The target was a serine/threonine kinase protein from Cyanophyceae.

Target sequence: MITLSLMNPAQGTSIRDWSFTEETVIRIGRAPDNEVVLLSSVVSRHHVELRRERAHWEIFSLGANGTFIDGEQVTDQAKLMDGATIRLAASGPIIQVKIDHP

Starting minibinder: SEEAELFIFFAIQDAKAYDEHKKDKEFQKEILENFKEYLEEEFSSYKSLKEVFSFYNQLVSELKKVGNKGAKVLIKLTKKVLKEYLKKQSQ

This is the structural model for those sequences.
Amino acid sequence: MITLSLMNPAQGTSIRDWSFTEETVIRIGRAPDNEVVLLSSVVSRHHVELRRERAHWEIFSLGANGTFIDGEQVTDQAKLMDGATIRLAASGPIIQVKIDHP
Amino acid sequence: SEEAELFIFFAIQDAKAYDEHKKDKEFQKEILENFKEYLEEEFSSYKSLKEVFSFYNQLVSELKKVGNKGAKVLIKLTKKVLKEYLKKQSQ
């Protein structure tokens, strides 16, 4: 199971959580066809794709304004660790990642 | 509601982005076009006009608290979109 939490930086609390148990591909962006829809103008219509590999998750950065994990920009793809912080665009939304293994 | 809070959160971010990109008129235009589209969809998602007005009042109230130029522009656009929406409901 993977849980994605949209964070409120002013309060340090979650605004909304999305939990996925069976999905192997999770798309994040402004477009309504994403699993996680973020209506921020600095976010691309299809900005991030999370893909489950056998033992771990990978993150693919697709958005024009970039994707940052724990403050470091992802060039193309990276391994996504439990507890990672994803920021879409340098000044955009913050997603906290929780990965639970059955 | 959680959906209304989420919309308003992003509206506030875009209001600030509008001011932060004042030398990028194409991006400012994109912000307004995106906001109009999202607002039309949000109004259409509610089952009653009571819910539409409740959301509208909450959105305008929160944007007034931000108070920057972008927020004022988004408030004006919100009023215009609501007027158009209500006109469609009366037809």

Every structure and outcome here came from computation, not from an assay.

With E41→Y, in the binder's second helix, the binder was predicted to hold the target far less firmly. Neither the glutamate nor the tyrosine made steady contact with the target, so the contacts did not explain the drop. The starting design remained the parent sequence, the best so far and the basis for the next mutant.

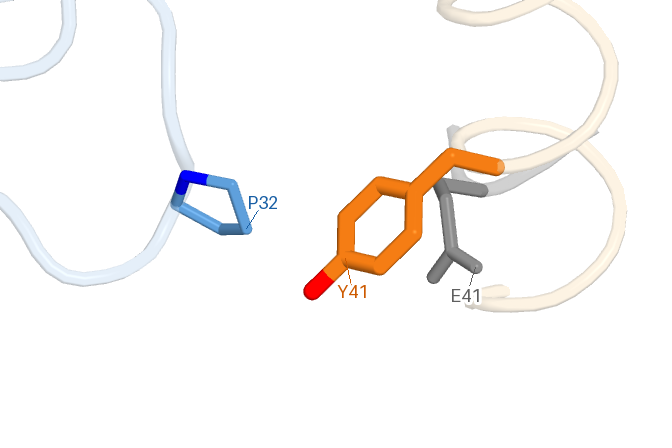
E41→Y near target P32, with the old side chain gray, the new one orange and the target's residues blue. Dashes in these pictures mark polar contacts in a single prediction; the text follows the consensus of the predictions, so the two can differ.

Where F9→M and F10→N were made together in the first helix, predicted affinity fell steeply. F9 had rested against target L6 and I15, and F10 against target L6, L38, L39 and S40. The mutant could not be placed reliably on the target. Trading both rings for a flexible chain and a small polar amide probably left this largely hydrophobic patch poorly covered.

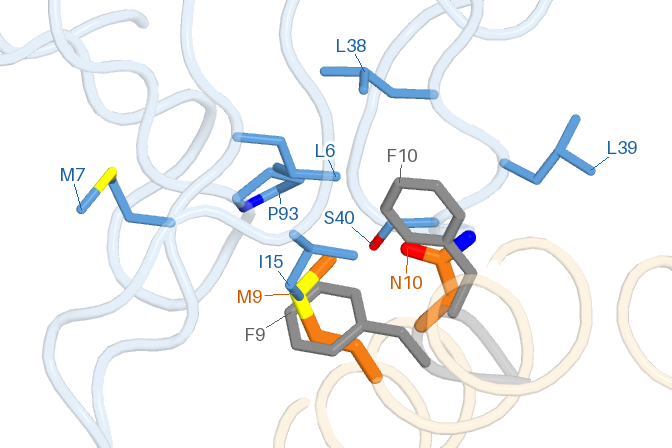
F9→M and F10→N among target L6, I15, L38, L39 and S40.

In silico, E3→S with E30→P lowered affinity. The binder's E3 had formed a salt bridge with target R16, and its E30 another with target R30. Serine kept no steady contact, proline only grazed target S41, and new hydrogen bonds to target S91 evidently did not compensate. Proline also lacks the backbone NH a helix needs, so lost charge and a disturbed second helix were both plausible causes.

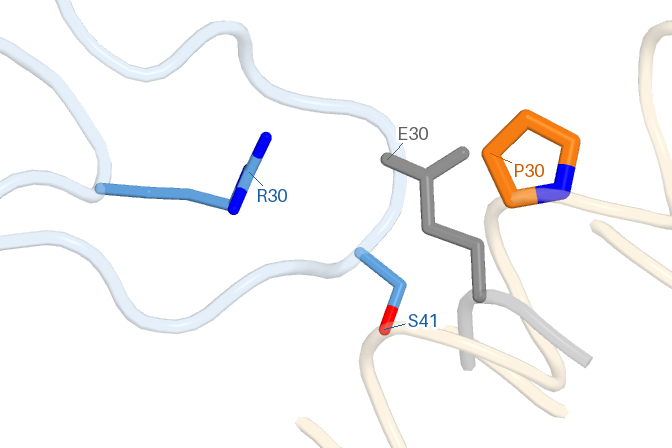
E30→P beside target R30 and S41.

Swapped into the parent sequence, E3→R and N34→T severely impaired predicted binding. No dependable bound arrangement emerged. The first swap put a positive charge where the binder had paired with target R16, and the second replaced the amide that had hydrogen-bonded to target S41 with a shorter, branched side chain. Either could have been responsible.

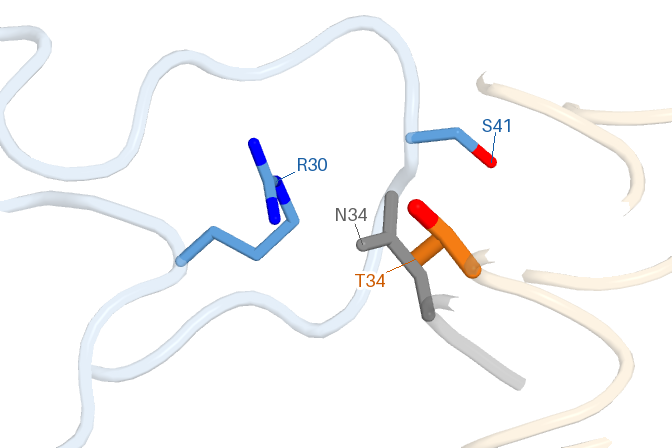
N34→T beside target R30 and S41.

With E3→R and F9→S in place, the binder fell far short of the parent sequence in predicted binding. The salt bridge to target R16 vanished, and serine only brushed target I15, where phenylalanine had covered both L6 and I15. Charge repulsion and lost hydrophobic contact may both have contributed.

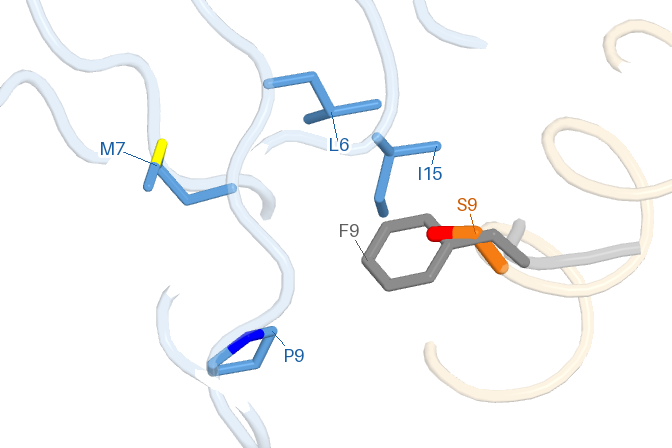
F9→S near target L6 and I15.

With E42→M, the binder's modelled hold on the target was much weaker. This second-helix glutamate had no steady partner on the target, yet the methionine mutant could not be positioned with any certainty. No lost contact at that position accounted for the result.

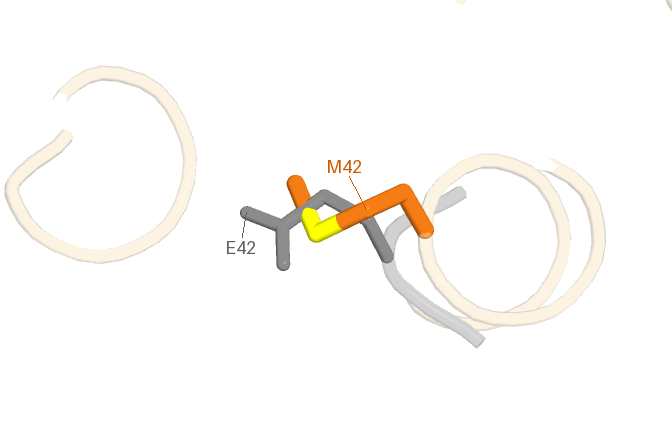
E42→M, with no target residue close enough to be drawn.

Where F10→H and F27→V were combined, computed affinity dropped sharply. F10 had occupied the target's leucine-rich patch, while F27, in the second helix, had leaned on target S41 and V42. The mutant's placement was uncertain. A more polar ring and a shorter side chain may have weakened both helices' footing at once.

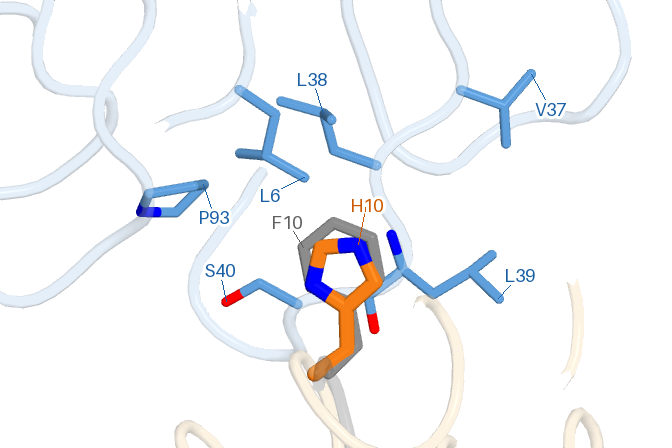
F10→H among target L6, L38, L39 and S40.

In silico, F10→Y alone reduced affinity. Tyrosine touched the same target residues as phenylalanine, L6, L38, L39 and S40, but the binder's D14 stopped nestling against target S41 and its N34 lost a hydrogen bond to that serine. Despite new contacts with target S40, S91 and P93, the added hydroxyl seemed to shift the binder unfavorably.

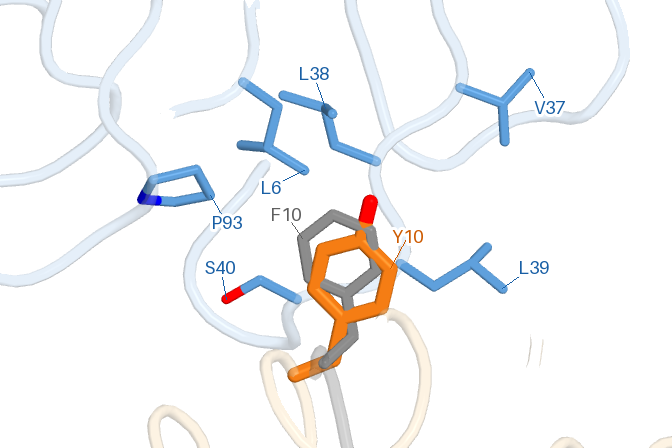
F10→Y among target L6, L38, L39, S40 and P93.

Introduced into the parent sequence, F10→V and Y38→I left predicted binding about the same. Valine reached only target S40. Isoleucine gave up the tyrosine's hydrogen bond to target R30 but lay against R30, L39 and S40, and the binder's F7 moved onto target L39. Other nonpolar contacts therefore seemed able to offset a smaller residue at position 10. Neither swap was kept.

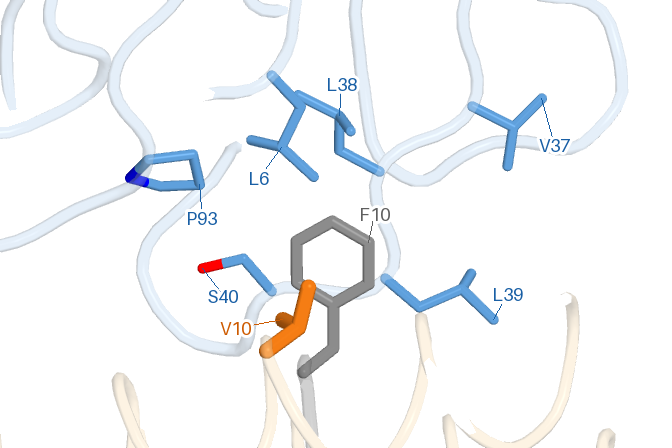
F10→V among target L6, L38, L39 and S40.

With E30→D in place, the binder was predicted to underperform the parent sequence. The salt bridge to target R30 disappeared, as did the hydrogen bond from the binder's N34 to target S41. Aspartate carries the same charge as glutamate but is one methylene shorter, which suggested that reach mattered here.

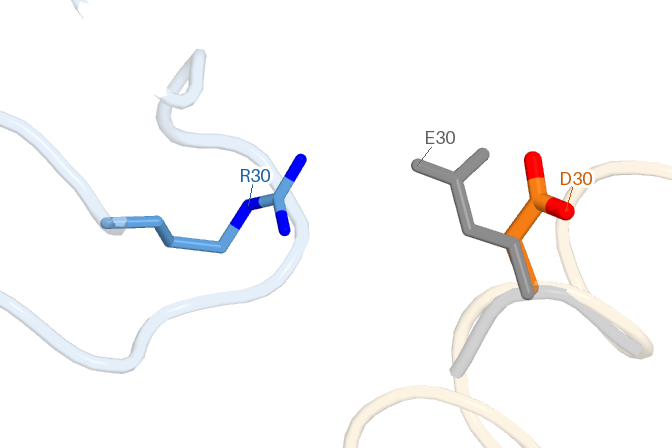
E30→D beside target R30.

With Q13→M, the binder was expected to hold the target more firmly. The glutamine, in the first helix, had only skimmed target S40, G92 and P93, whereas methionine settled against G92 and P93. Glycine and proline offer a polar side chain few partners, so a flexible nonpolar one probably suited this loop better. This mutant became the parent sequence.

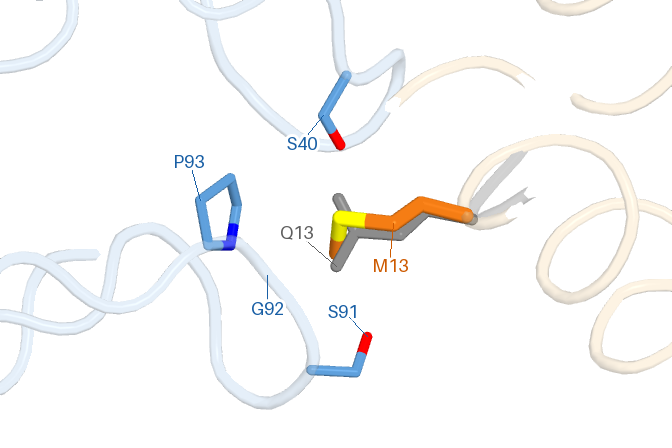
Q13→M beside target S40, G92 and P93.

Where E3→Y and F9→W were made, predicted affinity sank a long way. Tyrosine lost the salt bridge to target R16 and made only glancing contact with L39. Tryptophan kept target I15 but left L6 for N8 and P9. The larger ring may have fitted poorly, though its effect could not be separated from the lost charge.

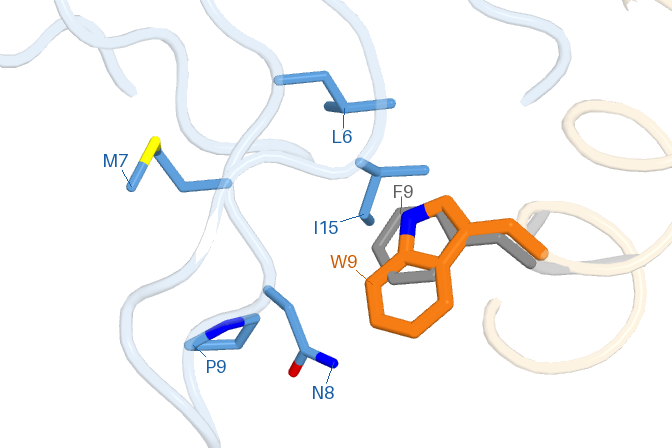
F9→W among target L6, N8, P9 and I15.

In silico, E41→Y, now on the parent sequence carrying M13, left affinity essentially unchanged. Again, neither side chain engaged the target steadily. The swap was not kept, but the contrast with its earlier result showed that an outcome could depend on the surrounding sequence.

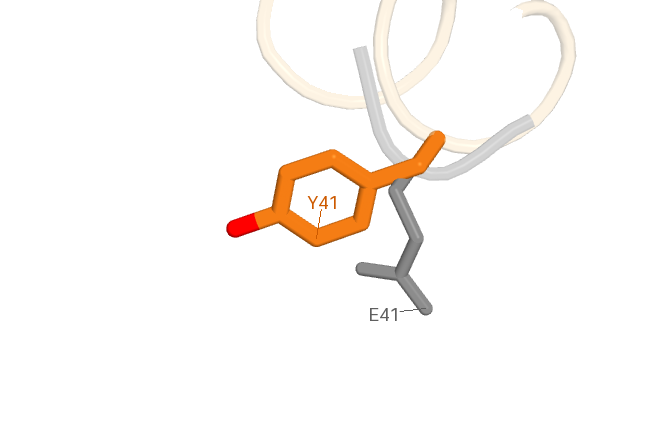
E41→Y, with no target residue near enough to be shown.

Swapped into the parent sequence, Y38→S and E42→M boosted predicted binding. Serine gave up the tyrosine's contacts with target R30 but stayed against L39, which methionine now reached too. Elsewhere, the binder's F10 gained target P93, its E30 hydrogen-bonded to target N65, and its I31 backbone bonded to target S41, while N34 lost a hydrogen bond to that serine.

Since E42→M had fared badly on the starting design, removing the bulky tyrosine may have made room for it, although M13 was also new since then. Both swaps were carried forward.

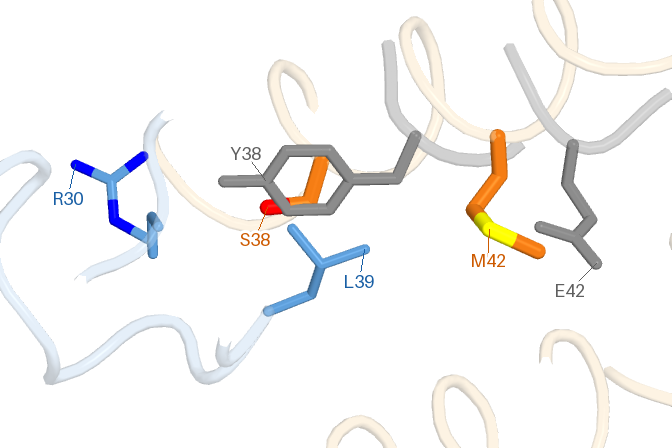
Y38→S and E42→M near target R30 and L39.

With F27→Y and F35→G in place, the binder trailed the parent sequence in predicted binding. Tyrosine stayed on target V42 and added a hydrogen bond to S91, glycine preserved the backbone hydrogen bond to target S41, and the binder's E41 gained a salt bridge to target R45. These contacts did not explain the decline. Glycine may have loosened the second helix or left a gap within the binder.

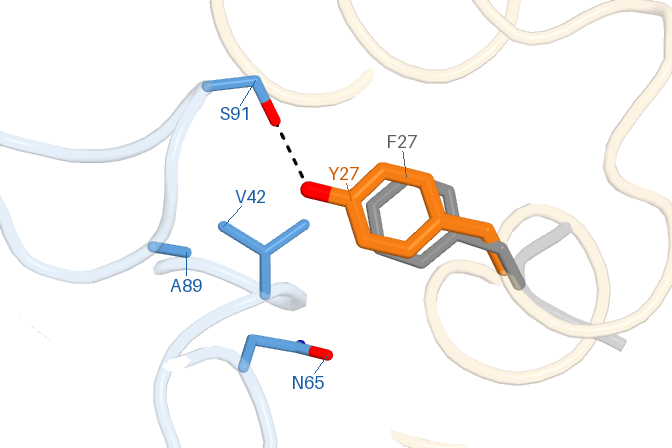
F27→Y among target V42, N65 and S91.

With F35→H and S38→F, the binder was predicted to grip the target much less firmly. The backbone hydrogen bonds from binder positions 31 and 35 to target S41 were both lost. Phenylalanine at 38 lay against target R30 and L39, and several contacts of the starting design returned, including the salt bridge from E30 to target R30. A large ring at 38 may have pushed the helix back toward its earlier position, though the histidine could also have been responsible.

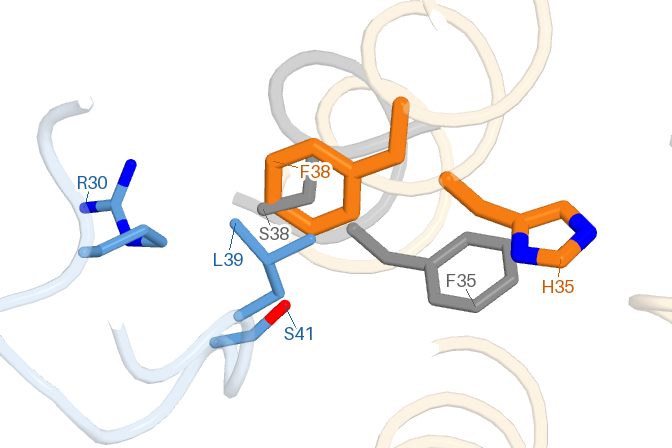
F35→H and S38→F near target R30, L39 and S41.

Where F10→Q and F27→Y were paired, computed affinity declined steeply. Glutamine hydrogen-bonded to the backbone of target L39 and S40 but lost L6 and P93. Tyrosine touched target V42 and N65, while the binder's E30 lost its hydrogen bond to N65 and its N34 lost one to target R30. New polar bonds apparently did not repay the lost hydrophobic cover and the disturbance along the second helix.

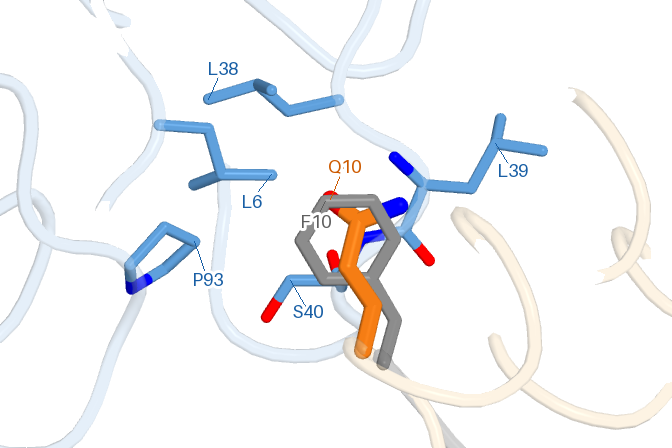
F10→Q among target L6, L38, L39, S40 and P93.

In silico, F10→Y with D14→M greatly lowered affinity, and no trustworthy complex emerged. The binder's D14 had hydrogen-bonded to both the side chain and the backbone of target S41, a role methionine could not fill. That loss probably compounded the cost of a tyrosine at 10, which had already been unfavorable by itself on the starting design.

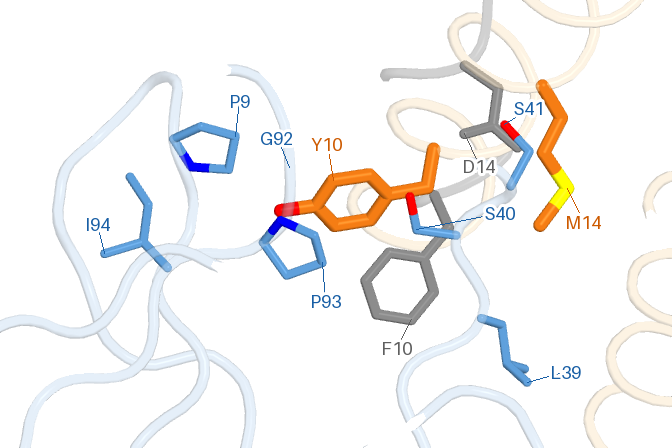
F10→Y and D14→M near target L39, S40, S41 and P93.

Added to the parent sequence, E2→D and E41→Y improved predicted binding. Position 2 only grazed target R16 with either acid, but the tyrosine now rested on target P32, where glutamate had made no steady contact. Aromatic rings sit well against proline, and the swaps at 38 and 42 may have brought this one within reach. That was a plausible source of the gain, though E2→D was never tested alone. Both swaps were kept.

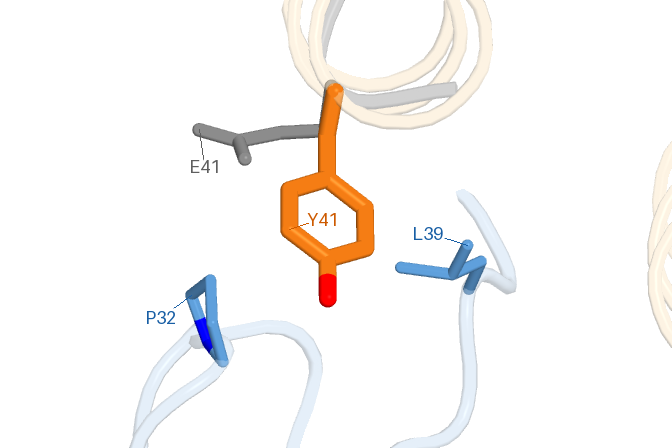
E41→Y beside target P32 and L39.

That mutant was the best design overall, carrying E2→D, Q13→M, Y38→S, E41→Y and E42→M. Its interface was modelled with confidence, and its predicted binding was far better than that of the starting design.

Final sequence: SDEAELFIFFAIMDAKAYDEHKKDKEFQKEILENFKESLEYMFSSYKSLKEVFSFYNQLVSELKKVGNKGAKVLIKLTKKVLKEYLKKQSQ

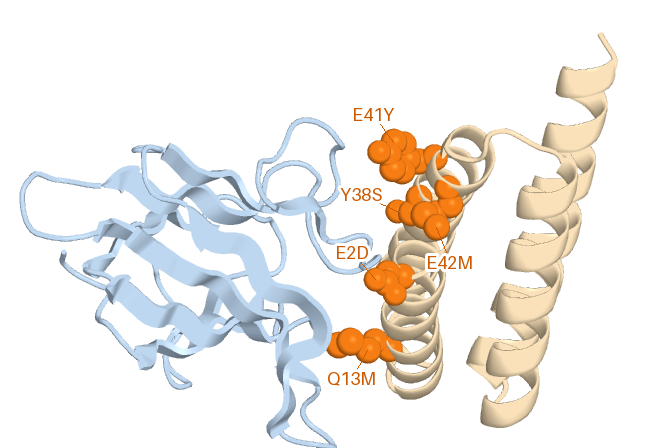
The final complex, with the target pale blue, the binder pale orange and the side chains that differ from the start as orange spheres.

The predictions favored nonpolar cover from the binder's first helix: F9 on target L6 and I15, F10 on target L6, L38, L39 and P93, and M13 on target G92 and P93. Along the second helix, they favored F27 on target V42 and a small residue at 38 combined with M42 on target L39 and Y41 on target P32. Those last two residues appeared only in gains once serine occupied position 38.

The favored polar contacts centered on target S41, held by the binder's D14 and N34 and by the backbone at 31 and 35. Acidic side chains suited the target's arginines, with E3 pairing with R16 and E37 with R30 and R45. E30, whose shortening had been costly, ended up hydrogen-bonded to target N65.

The predictions argued against polar replacements at binder position 10, even tyrosine, and against shortening E30. More tentatively, because these swaps came in pairs, they disfavored losing the acid at 3 or 14, replacing N34 or the phenylalanines at 9, 27 and 35, putting proline at 30, and restoring a large ring at 38 once M42 was present.